Researcher: The starting design is an 80-residue minibinder against a bacterial DUF3024 domain-containing protein. How does it sit?

Target: MAVYKGIYGHQRYVPCDMITRCYEPREEKVAFTEIETHKIRKLVGMLCQKRSPEHIRDKLRCEYRIQNQDVIIFEVRPQWNNPSEETWAPFAKLKFIRSKNHWRLFWQRADMKWHKYGPLDSSRSLEELVAEIDADTHGCFFG

Starting design: MLKLYSVENTLIIEYKGRIFRAGFRAEGEERRKLLREFEEALKEYQETGDNTKLREFIKKYPNLLAQNPDFKEFIEEILQ

The predicted pose of the binder on its target:
């Protein structure tokens, strides 16, 4: 059983501006389009699949979830003392800034907080950021 | 009891039912050299039961290994 339930980022656009002020306002309430979701699934999903080979997938795998304008990548493993449950440990976050049409990349340090990924903290190209995560030149994502 | 897996040039360790990833905060060639040395020590322990090289590696790089909290219990058990 997963600790997280994936809530897809299909946030309906709320037409009334008064209701919009009641949400976390910004672009976080706009759902990704079908084209955008397909691109995320292709690039981030392929990364996660590459890092989750079948022979160890039941012990350690990578998964992603879309939450509003964030794509969060997790390391997933059974809990040591309760293997019917899973631990989902986030390690990378891709945040789309719709007003600027670019992505920002964050990583999680030992303090369990999100920090900008200094070597390449943003790009208009999701492909470039996914390749940077996969290369992991500095050992920040996969070690 | 000790199993090793390689995924995309990342070393994954299974020890007493626990899975963790060997990772070092080091650059390029130094990182790869450290991973090879660690892997050699782990393989010797896996194949022969002799953890001498593994204990020496852990003592040689205490600050580097401490950066990864997944290693804490593993290190404590090996050094006992």
């Amino acid at each position: 059983m997963a600790v997280y339930k994936g809530i897809y980022g299909h946030q309906r656009y709320v037409p009334c501006d008064m209701i919009t002020r009641c949400y976390e306002p910004r672009e976080e309430k706009v759902a990704f389009t079908e084209i955008e979701t397909h691109k995320i699934r292709k690039l981030v999903g392929m990364l996660c699949q590459k890092r989750s080979p079948e022979h160890i997938r039941d012990k350690l795998r990578c998964e992603y979830r879309i939450q509003n304008q964030d794509v969060i990548i997790f390391e997933v493993r059974p809990q040591w003392n309760n293997p019917s449950e899973e631990t989902w440990a986030p390690f990378a976050k891709l945040k789309f800034i719709r007003s600027k049409n670019h992505w920002r990349l964050f990583w999680q340090r030992a303090d369990m907080k999100w920090h900008k990924y200094g070597p390449l903290d943003s790009s208009r190209s999701l492909e470039e950021l996914v390749a940077e995560i996969d290369a992991d030149t500095h050992g920040c994502f996969f070690g | 009891m000790l199993k090793l897996y390689s995924v995309e040039n990342t070393l994954i360790i299974e020890y007493k039912g626990r899975i963790f990833r060997a990772g070092f905060r080091a650059e390029g060639e130094e990182r790869r050299k450290l991973l090879r040395e660690f892997e050699e020590a782990l393989k010797e322990y896996q194949e022969t039961g002799d953890n001498t090289k593994l204990r020496e590696f852990i003592k040689k790089y205490p600050n580097l290994l401490a950066q990864n909290p997944d290693f804490k219990e593993f290190i404590e058990e090996i050094l006992q």

Modeller: The binder's Tyr5, Val7, Ile12 and Ile19, all on strands, cover a target loop running from Pro53 to Leu60. Its Glu8, Glu14 and Arg21 form salt bridges with target Lys50, Lys59 and Glu75, while its Arg31 hydrogen-bonds to the backbone of target Gly143. All structures and binding effects here are model predictions, and experiments might show otherwise.

Researcher: What does Ser6Pro do in the binder's first strand?

Modeller: It brings a large predicted gain and becomes the parent. Neither side chain keeps contact with the target, but binder Asn9 and Ala26 gain hydrogen bonds to the backbone of target Asp134 and Thr137, and binder Arg25 meets target His138. Proline may restrict the backbone in a way that seats these loops.

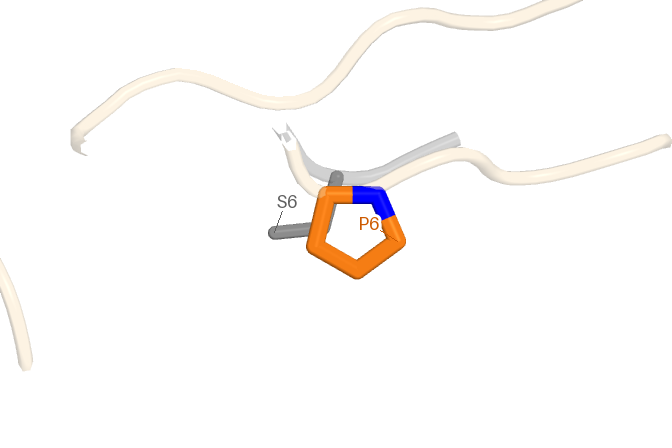
Ser6Pro has no target residue near enough to draw; close-ups show old side chains in gray, new ones in orange and target residues in blue. In every panel, a dashed line is a polar contact in that particular model; a bond that most other predictions lack is treated as absent in the text.

Researcher: And Arg31Glu, in the first helix?

Modeller: The predicted effect is strongly negative. In the parent, Arg31 engages target Asp136 through a salt bridge and a backbone hydrogen bond. Glutamate keeps neither, probably repelled by the aspartate, and the bonds from binder Asn9 and Ala26 to the target backbone go too.

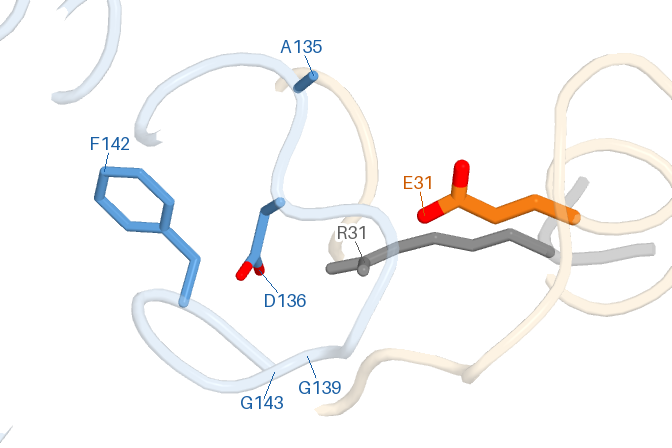
Arg31Glu with target Asp136, Gly139 and Gly143.

Researcher: How does Glu27Ser/Pro62Lys/Glu76Lys fare?

Modeller: This candidate is predicted to bind better and is carried forward. Loop residue 27 rests against target Thr137 before and after, while helix positions 62 and 76 have no lasting target contact. The contacts don't explain the improvement.

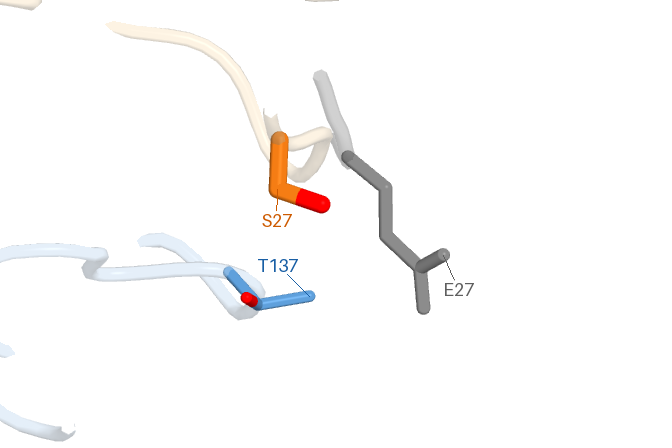
Glu27Ser beside target Thr137.

Researcher: What about Tyr5His/Ile12Phe, on the first two strands?

Modeller: That is a large predicted loss. Histidine retains tyrosine's contacts with target His55 and Ile56, but phenylalanine lies against target Pro53 and Ile56, whereas isoleucine met Leu60. Despite some new contacts nearby, binder Val7 and Glu8 pull away from target Arg51. The bulkier ring may shift the sheet, though either substitution could be responsible.

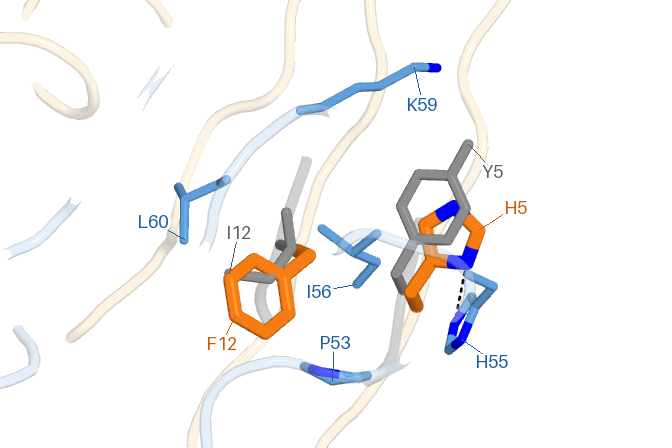
Tyr5His/Ile12Phe with target Pro53, His55, Ile56 and Leu60.

Researcher: Does Met1Glu matter?

Modeller: The predicted effect is about neutral, so the parent stays. Neither residue at this end of the binder settles against the target.

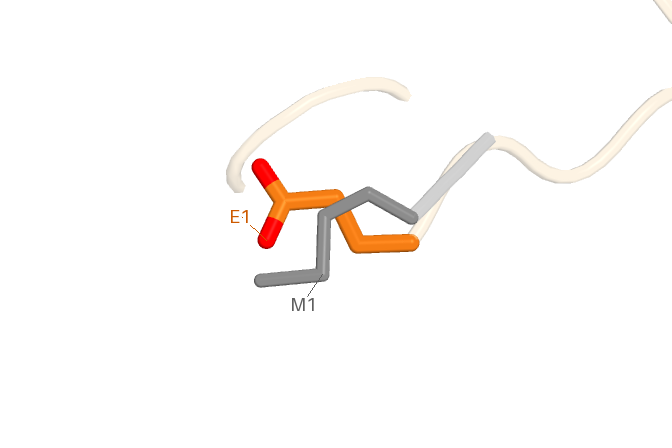
Met1Glu, with no target residue close enough to draw.

Researcher: And Phe24Asp/Arg25Gln, in the loop after the third strand?

Modeller: It is far inferior by the score, with no reliable placement on the target. In the parent, Phe24 grazes target Asp136, Thr137 and Gly139, and Arg25 lies against target His138. Adding a negative charge and removing a positive one may suit the neighborhood of target Asp136 poorly.

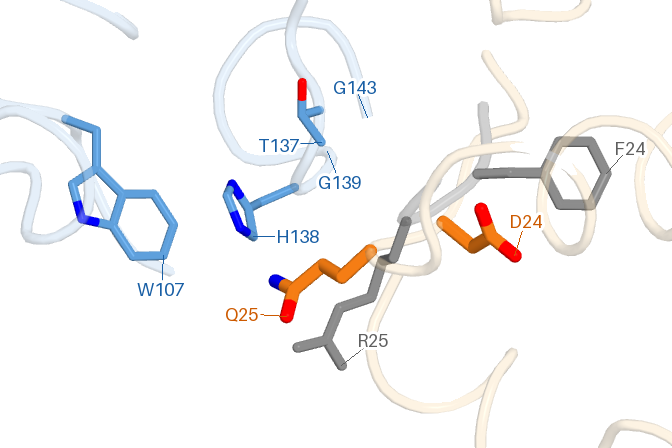
Phe24Asp/Arg25Gln with target Thr137, His138 and Gly139.

Researcher: What comes of Ala22Ser/Glu39Arg/Ala66Val?

Modeller: The combination is computed to be unfavorable. Loop residue Ala66 sits against target Gly143, whereas valine only brushes target His138 and Gly139. Ser22 lightly touches the target's last two residues, and helix position 39 stays clear. Binder Asn68 loses its hydrogen bond to target Gly143, although binder Arg31 gains one. Crowding by valine is a possible cause.

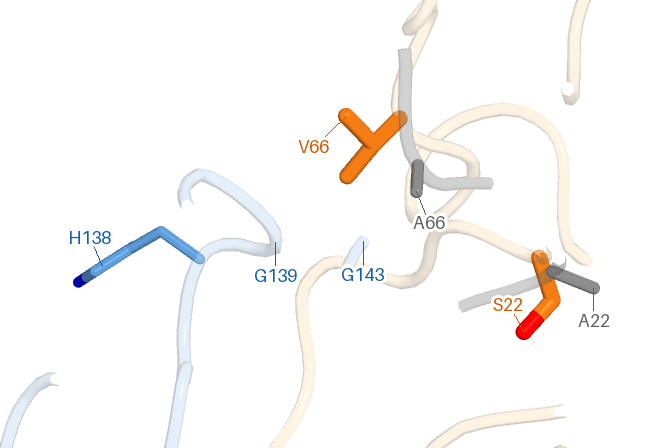
Ala22Ser and Ala66Val with target His138, Gly139 and Gly143.

Researcher: How about Arg32Glu/Asn68Ser?

Modeller: The predicted effect is positive, making this the parent. Helix position 32 has no steady target contact either way. In its loop, Ser68 keeps asparagine's hydrogen bond to target Gly143 and adds one between the backbones, perhaps because a shorter side chain allows a closer approach. Binder Asp70 also leaves the like charge of target Glu75. Neither substitution can take sole credit.

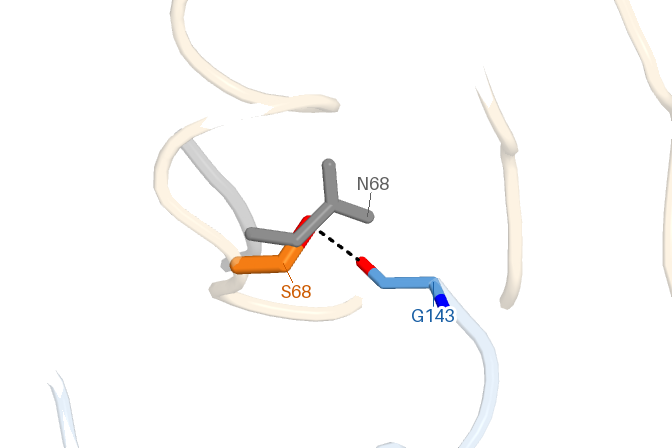
Asn68Ser beside target Gly143.

Researcher: What happens with Val7Trp/Arg21Tyr/Asp70Glu?

Modeller: It is predicted to bind much worse, and its position is uncertain. The parent's Val7 fits against target Arg51 and Pro53, where tryptophan may be too large. Tyrosine cannot reproduce Arg21's salt bridge to target Glu75, and glutamate lengthens the third-helix side chain that pairs with target Arg77. These effects can't be separated.

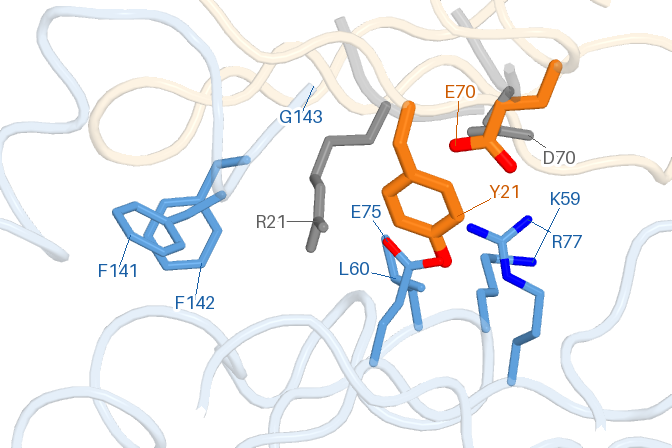
Arg21Tyr and Asp70Glu laid onto the parent's pose, with target Glu75, Arg77 and Phe142.

Researcher: And Arg21Pro/Glu73Asp?

Modeller: This pair gives a predicted gain and is kept. On the third strand, proline gives up arginine's salt bridge with target Glu75 and only skims that area, while helix position 73 remains off the interface. Binder Thr10 gains a hydrogen bond to target Arg51 and binder Glu14 settles against target Lys59. A slight reseating of the sheet may outweigh both the lost bridge and binder Asp70's return toward target Glu75.

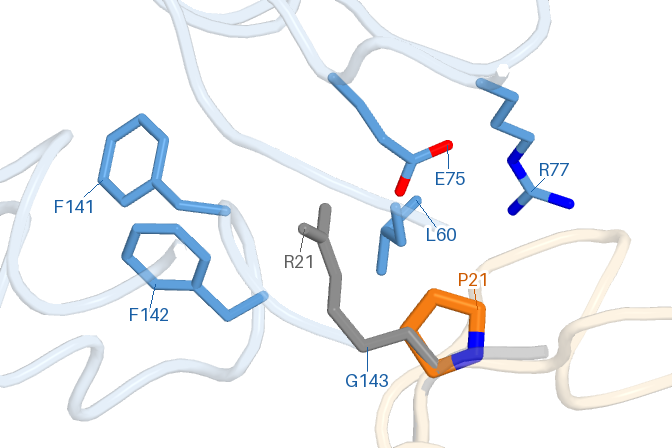
Arg21Pro with target Leu60, Glu75, Arg77 and Phe142.

Researcher: What does Glu8Pro do in the turn between the first two strands?

Modeller: It causes a large predicted loss, leaving no dependable binding pose. Glu8 lies along target Lys50 and Arg51 and forms a salt bridge with the lysine. Proline removes that charge and may distort the turn.

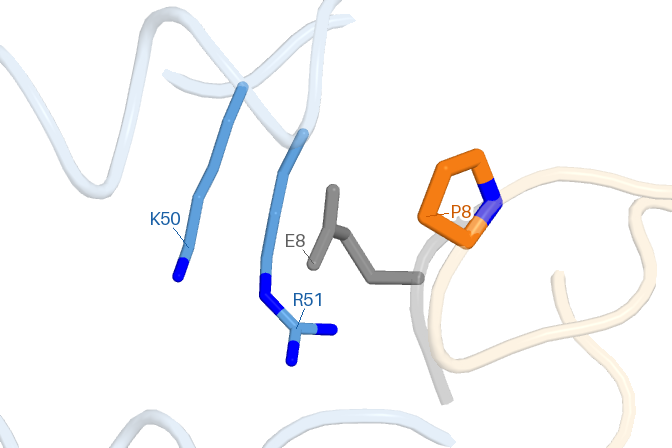
Glu8Pro laid onto the parent's pose, with target Lys50 and Arg51.

Researcher: And Thr10Glu, on the second strand?

Modeller: That is computed to be highly unfavorable, with no trustworthy placement. Thr10 hydrogen-bonds to target Arg51 and touches target Phe142. Glutamate could in principle pair with arginine, but it is probably too long and too charged for a spot beside that aromatic ring.

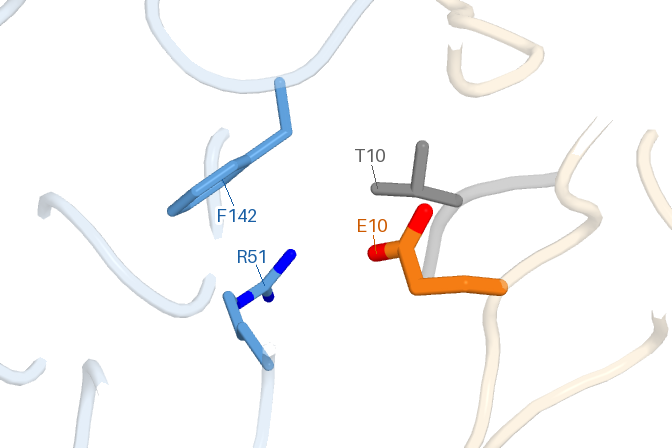
Thr10Glu laid onto the parent's pose, with target Arg51 and Phe142.

Researcher: How does Ala26Arg/Phe71Leu compare?

Modeller: By the score it is far inferior, and its docking is unresolved. Loop residue Ala26 bonds backbone to backbone with target Thr137, a close approach that arginine might obstruct. Phe71 only grazes target Gly143, so leucine may matter more to how the binder's third helix is supported.

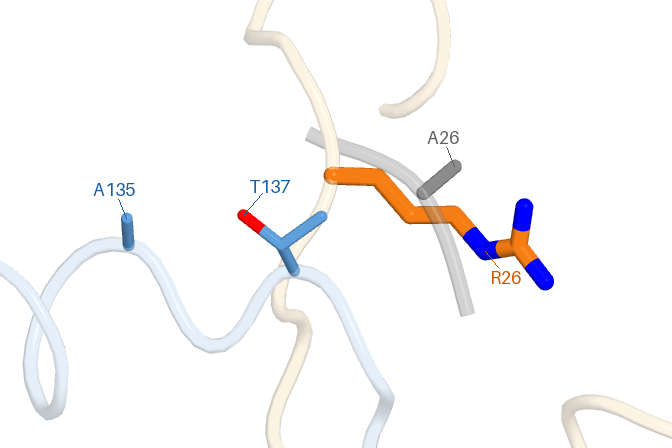
Ala26Arg laid onto the parent's pose, with target Ala135 and Thr137.

Researcher: What about Pro21Arg/Ala66Ser?

Modeller: The predicted effect is negative. Arginine restores the salt bridge to target Glu75, and serine adds hydrogen bonds to target Gly139 and Gly143, which alanine simply touched. However, binder Thr10 loses target Arg51, binder Glu14 loses target Lys59, and binder Ser68 loses its backbone-to-backbone bond. The new polar contacts seem not to repay those losses.

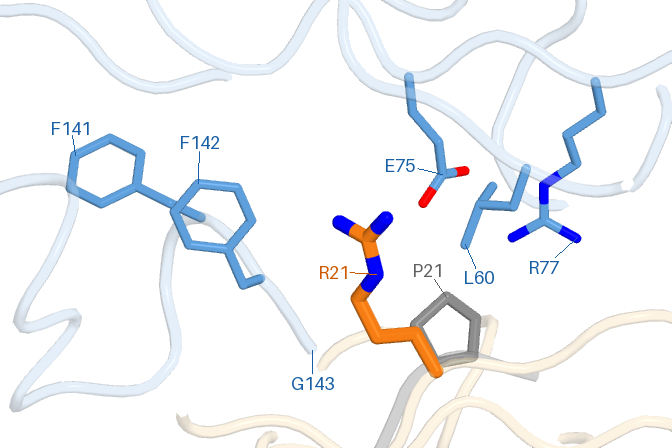
Pro21Arg with target Leu60, Glu75 and Phe142.

Researcher: And Tyr5Ile/Ile19Thr?

Modeller: A large predicted loss follows, with no clear pose. Tyr5 covers target His55 and Ile56. Ile19, on the third strand, lies against target Lys59 and Leu60, and its backbone bonds to target Arg77. Both replacements are smaller, probably leaving less nonpolar surface buried.

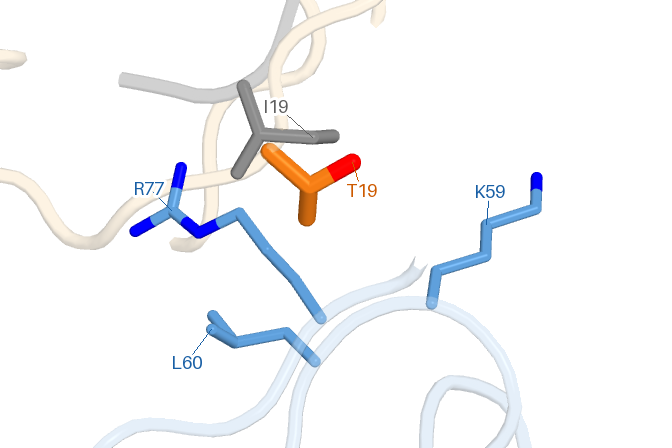
Ile19Thr with target Lys59, Leu60 and Arg77.

Researcher: What does Ile19Asn/Arg31Leu give?

Modeller: It is computed to be very unfavorable and cannot be placed with confidence. Asparagine would put a polar amide against target Leu60, and leucine cannot make arginine's salt bridge with target Asp136. Either could account for the result.

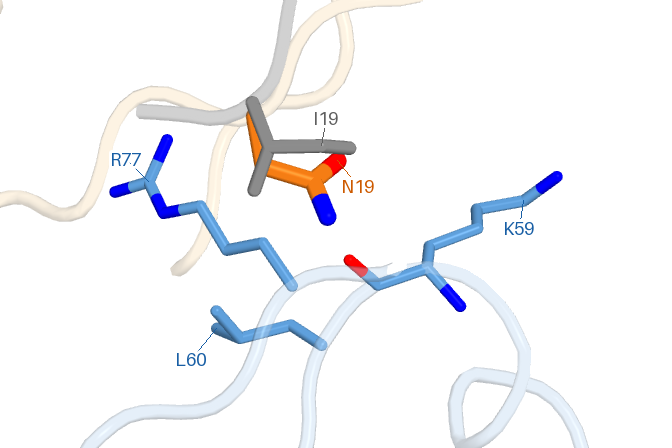
Ile19Asn laid onto the parent's pose, with target Lys59, Leu60 and Arg77.

Researcher: How about Glu14Val, on the second strand?

Modeller: This candidate is predicted to bind far worse, without a settled pose. Glu14 lies against target Lys59. The parent shows no salt bridge there, but a long acidic side chain plausibly complements lysine better than a short nonpolar one.

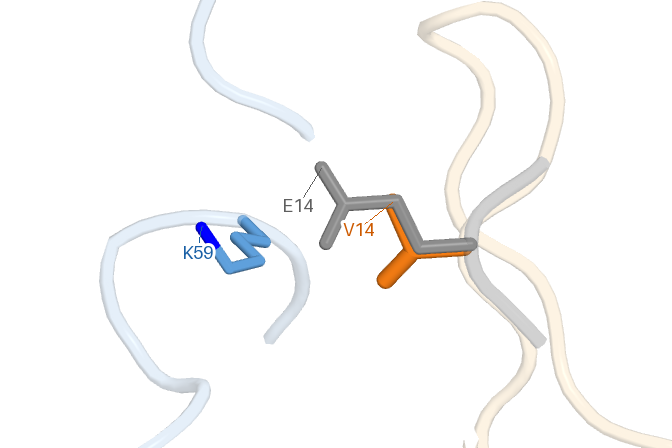
Glu14Val laid onto the parent's pose, with target Lys59.

Researcher: And Val7Tyr/Pro21Lys?

Modeller: The predicted effect is strongly negative. Lysine forms a salt bridge with target Glu75 and meets target Leu60 and Phe142, which is more contact than proline makes. Tyrosine keeps valine's contact with target Pro53 but loses target Arg51, as do binder Glu8 and Thr10. The ring may push that turn away, though lysine could contribute.

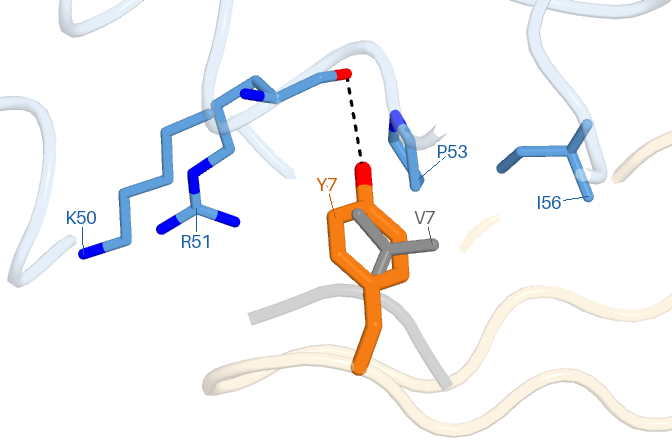
Val7Tyr with target Lys50, Arg51, Pro53 and Ile56.

Researcher: Which design comes out best overall?

Modeller: The one carrying Ser6Pro/Arg21Pro/Glu27Ser/Arg32Glu/Pro62Lys/Asn68Ser/Glu73Asp/Glu76Lys. It is predicted to bind far better than the start, with a confidently modelled interface.

Final design: MLKLYPVENTLIIEYKGRIFPAGFRASGEEREKLLREFEEALKEYQETGDNTKLREFIKKYKNLLAQSPDFKDFIKEILQ

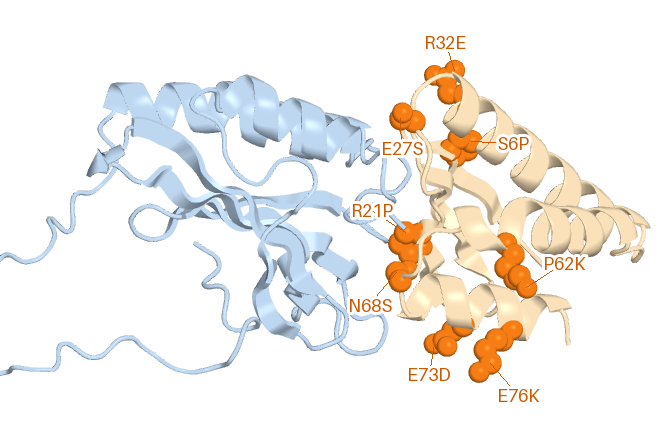
The final complex, with the target pale blue, the binder pale orange and side chains that differ from the start as orange spheres.

Researcher: What does this target want from a binder?

Modeller: The predictions favor nonpolar cover for the target's Pro53 to Leu60 loop, supplied by binder Tyr5, a compact Val7, Ile12 and Ile19. They favor acidic binder residues at 8 and 14, facing target Lys50 and Lys59, with Asn9 and a small, polar Thr10 bonding to target Arg51. Along the target's tail, they favor binder Arg31 opposite Asp136, Arg25 against His138, and small residues at binder positions 26, 66 and 68, close to the target backbone. Proline at binder position 6 gives the clearest single predicted gain, apparently indirectly.

They disfavor losing the charges at binder positions 8, 14 and 31, or putting glutamate at 10. Candidates with aromatic rings at 7 or 12, or polar residues at 19, also fare poorly, though always alongside other substitutions. A salt bridge to target Glu75 appears dispensable, and worth less than keeping the binder's first turn seated on target Arg51.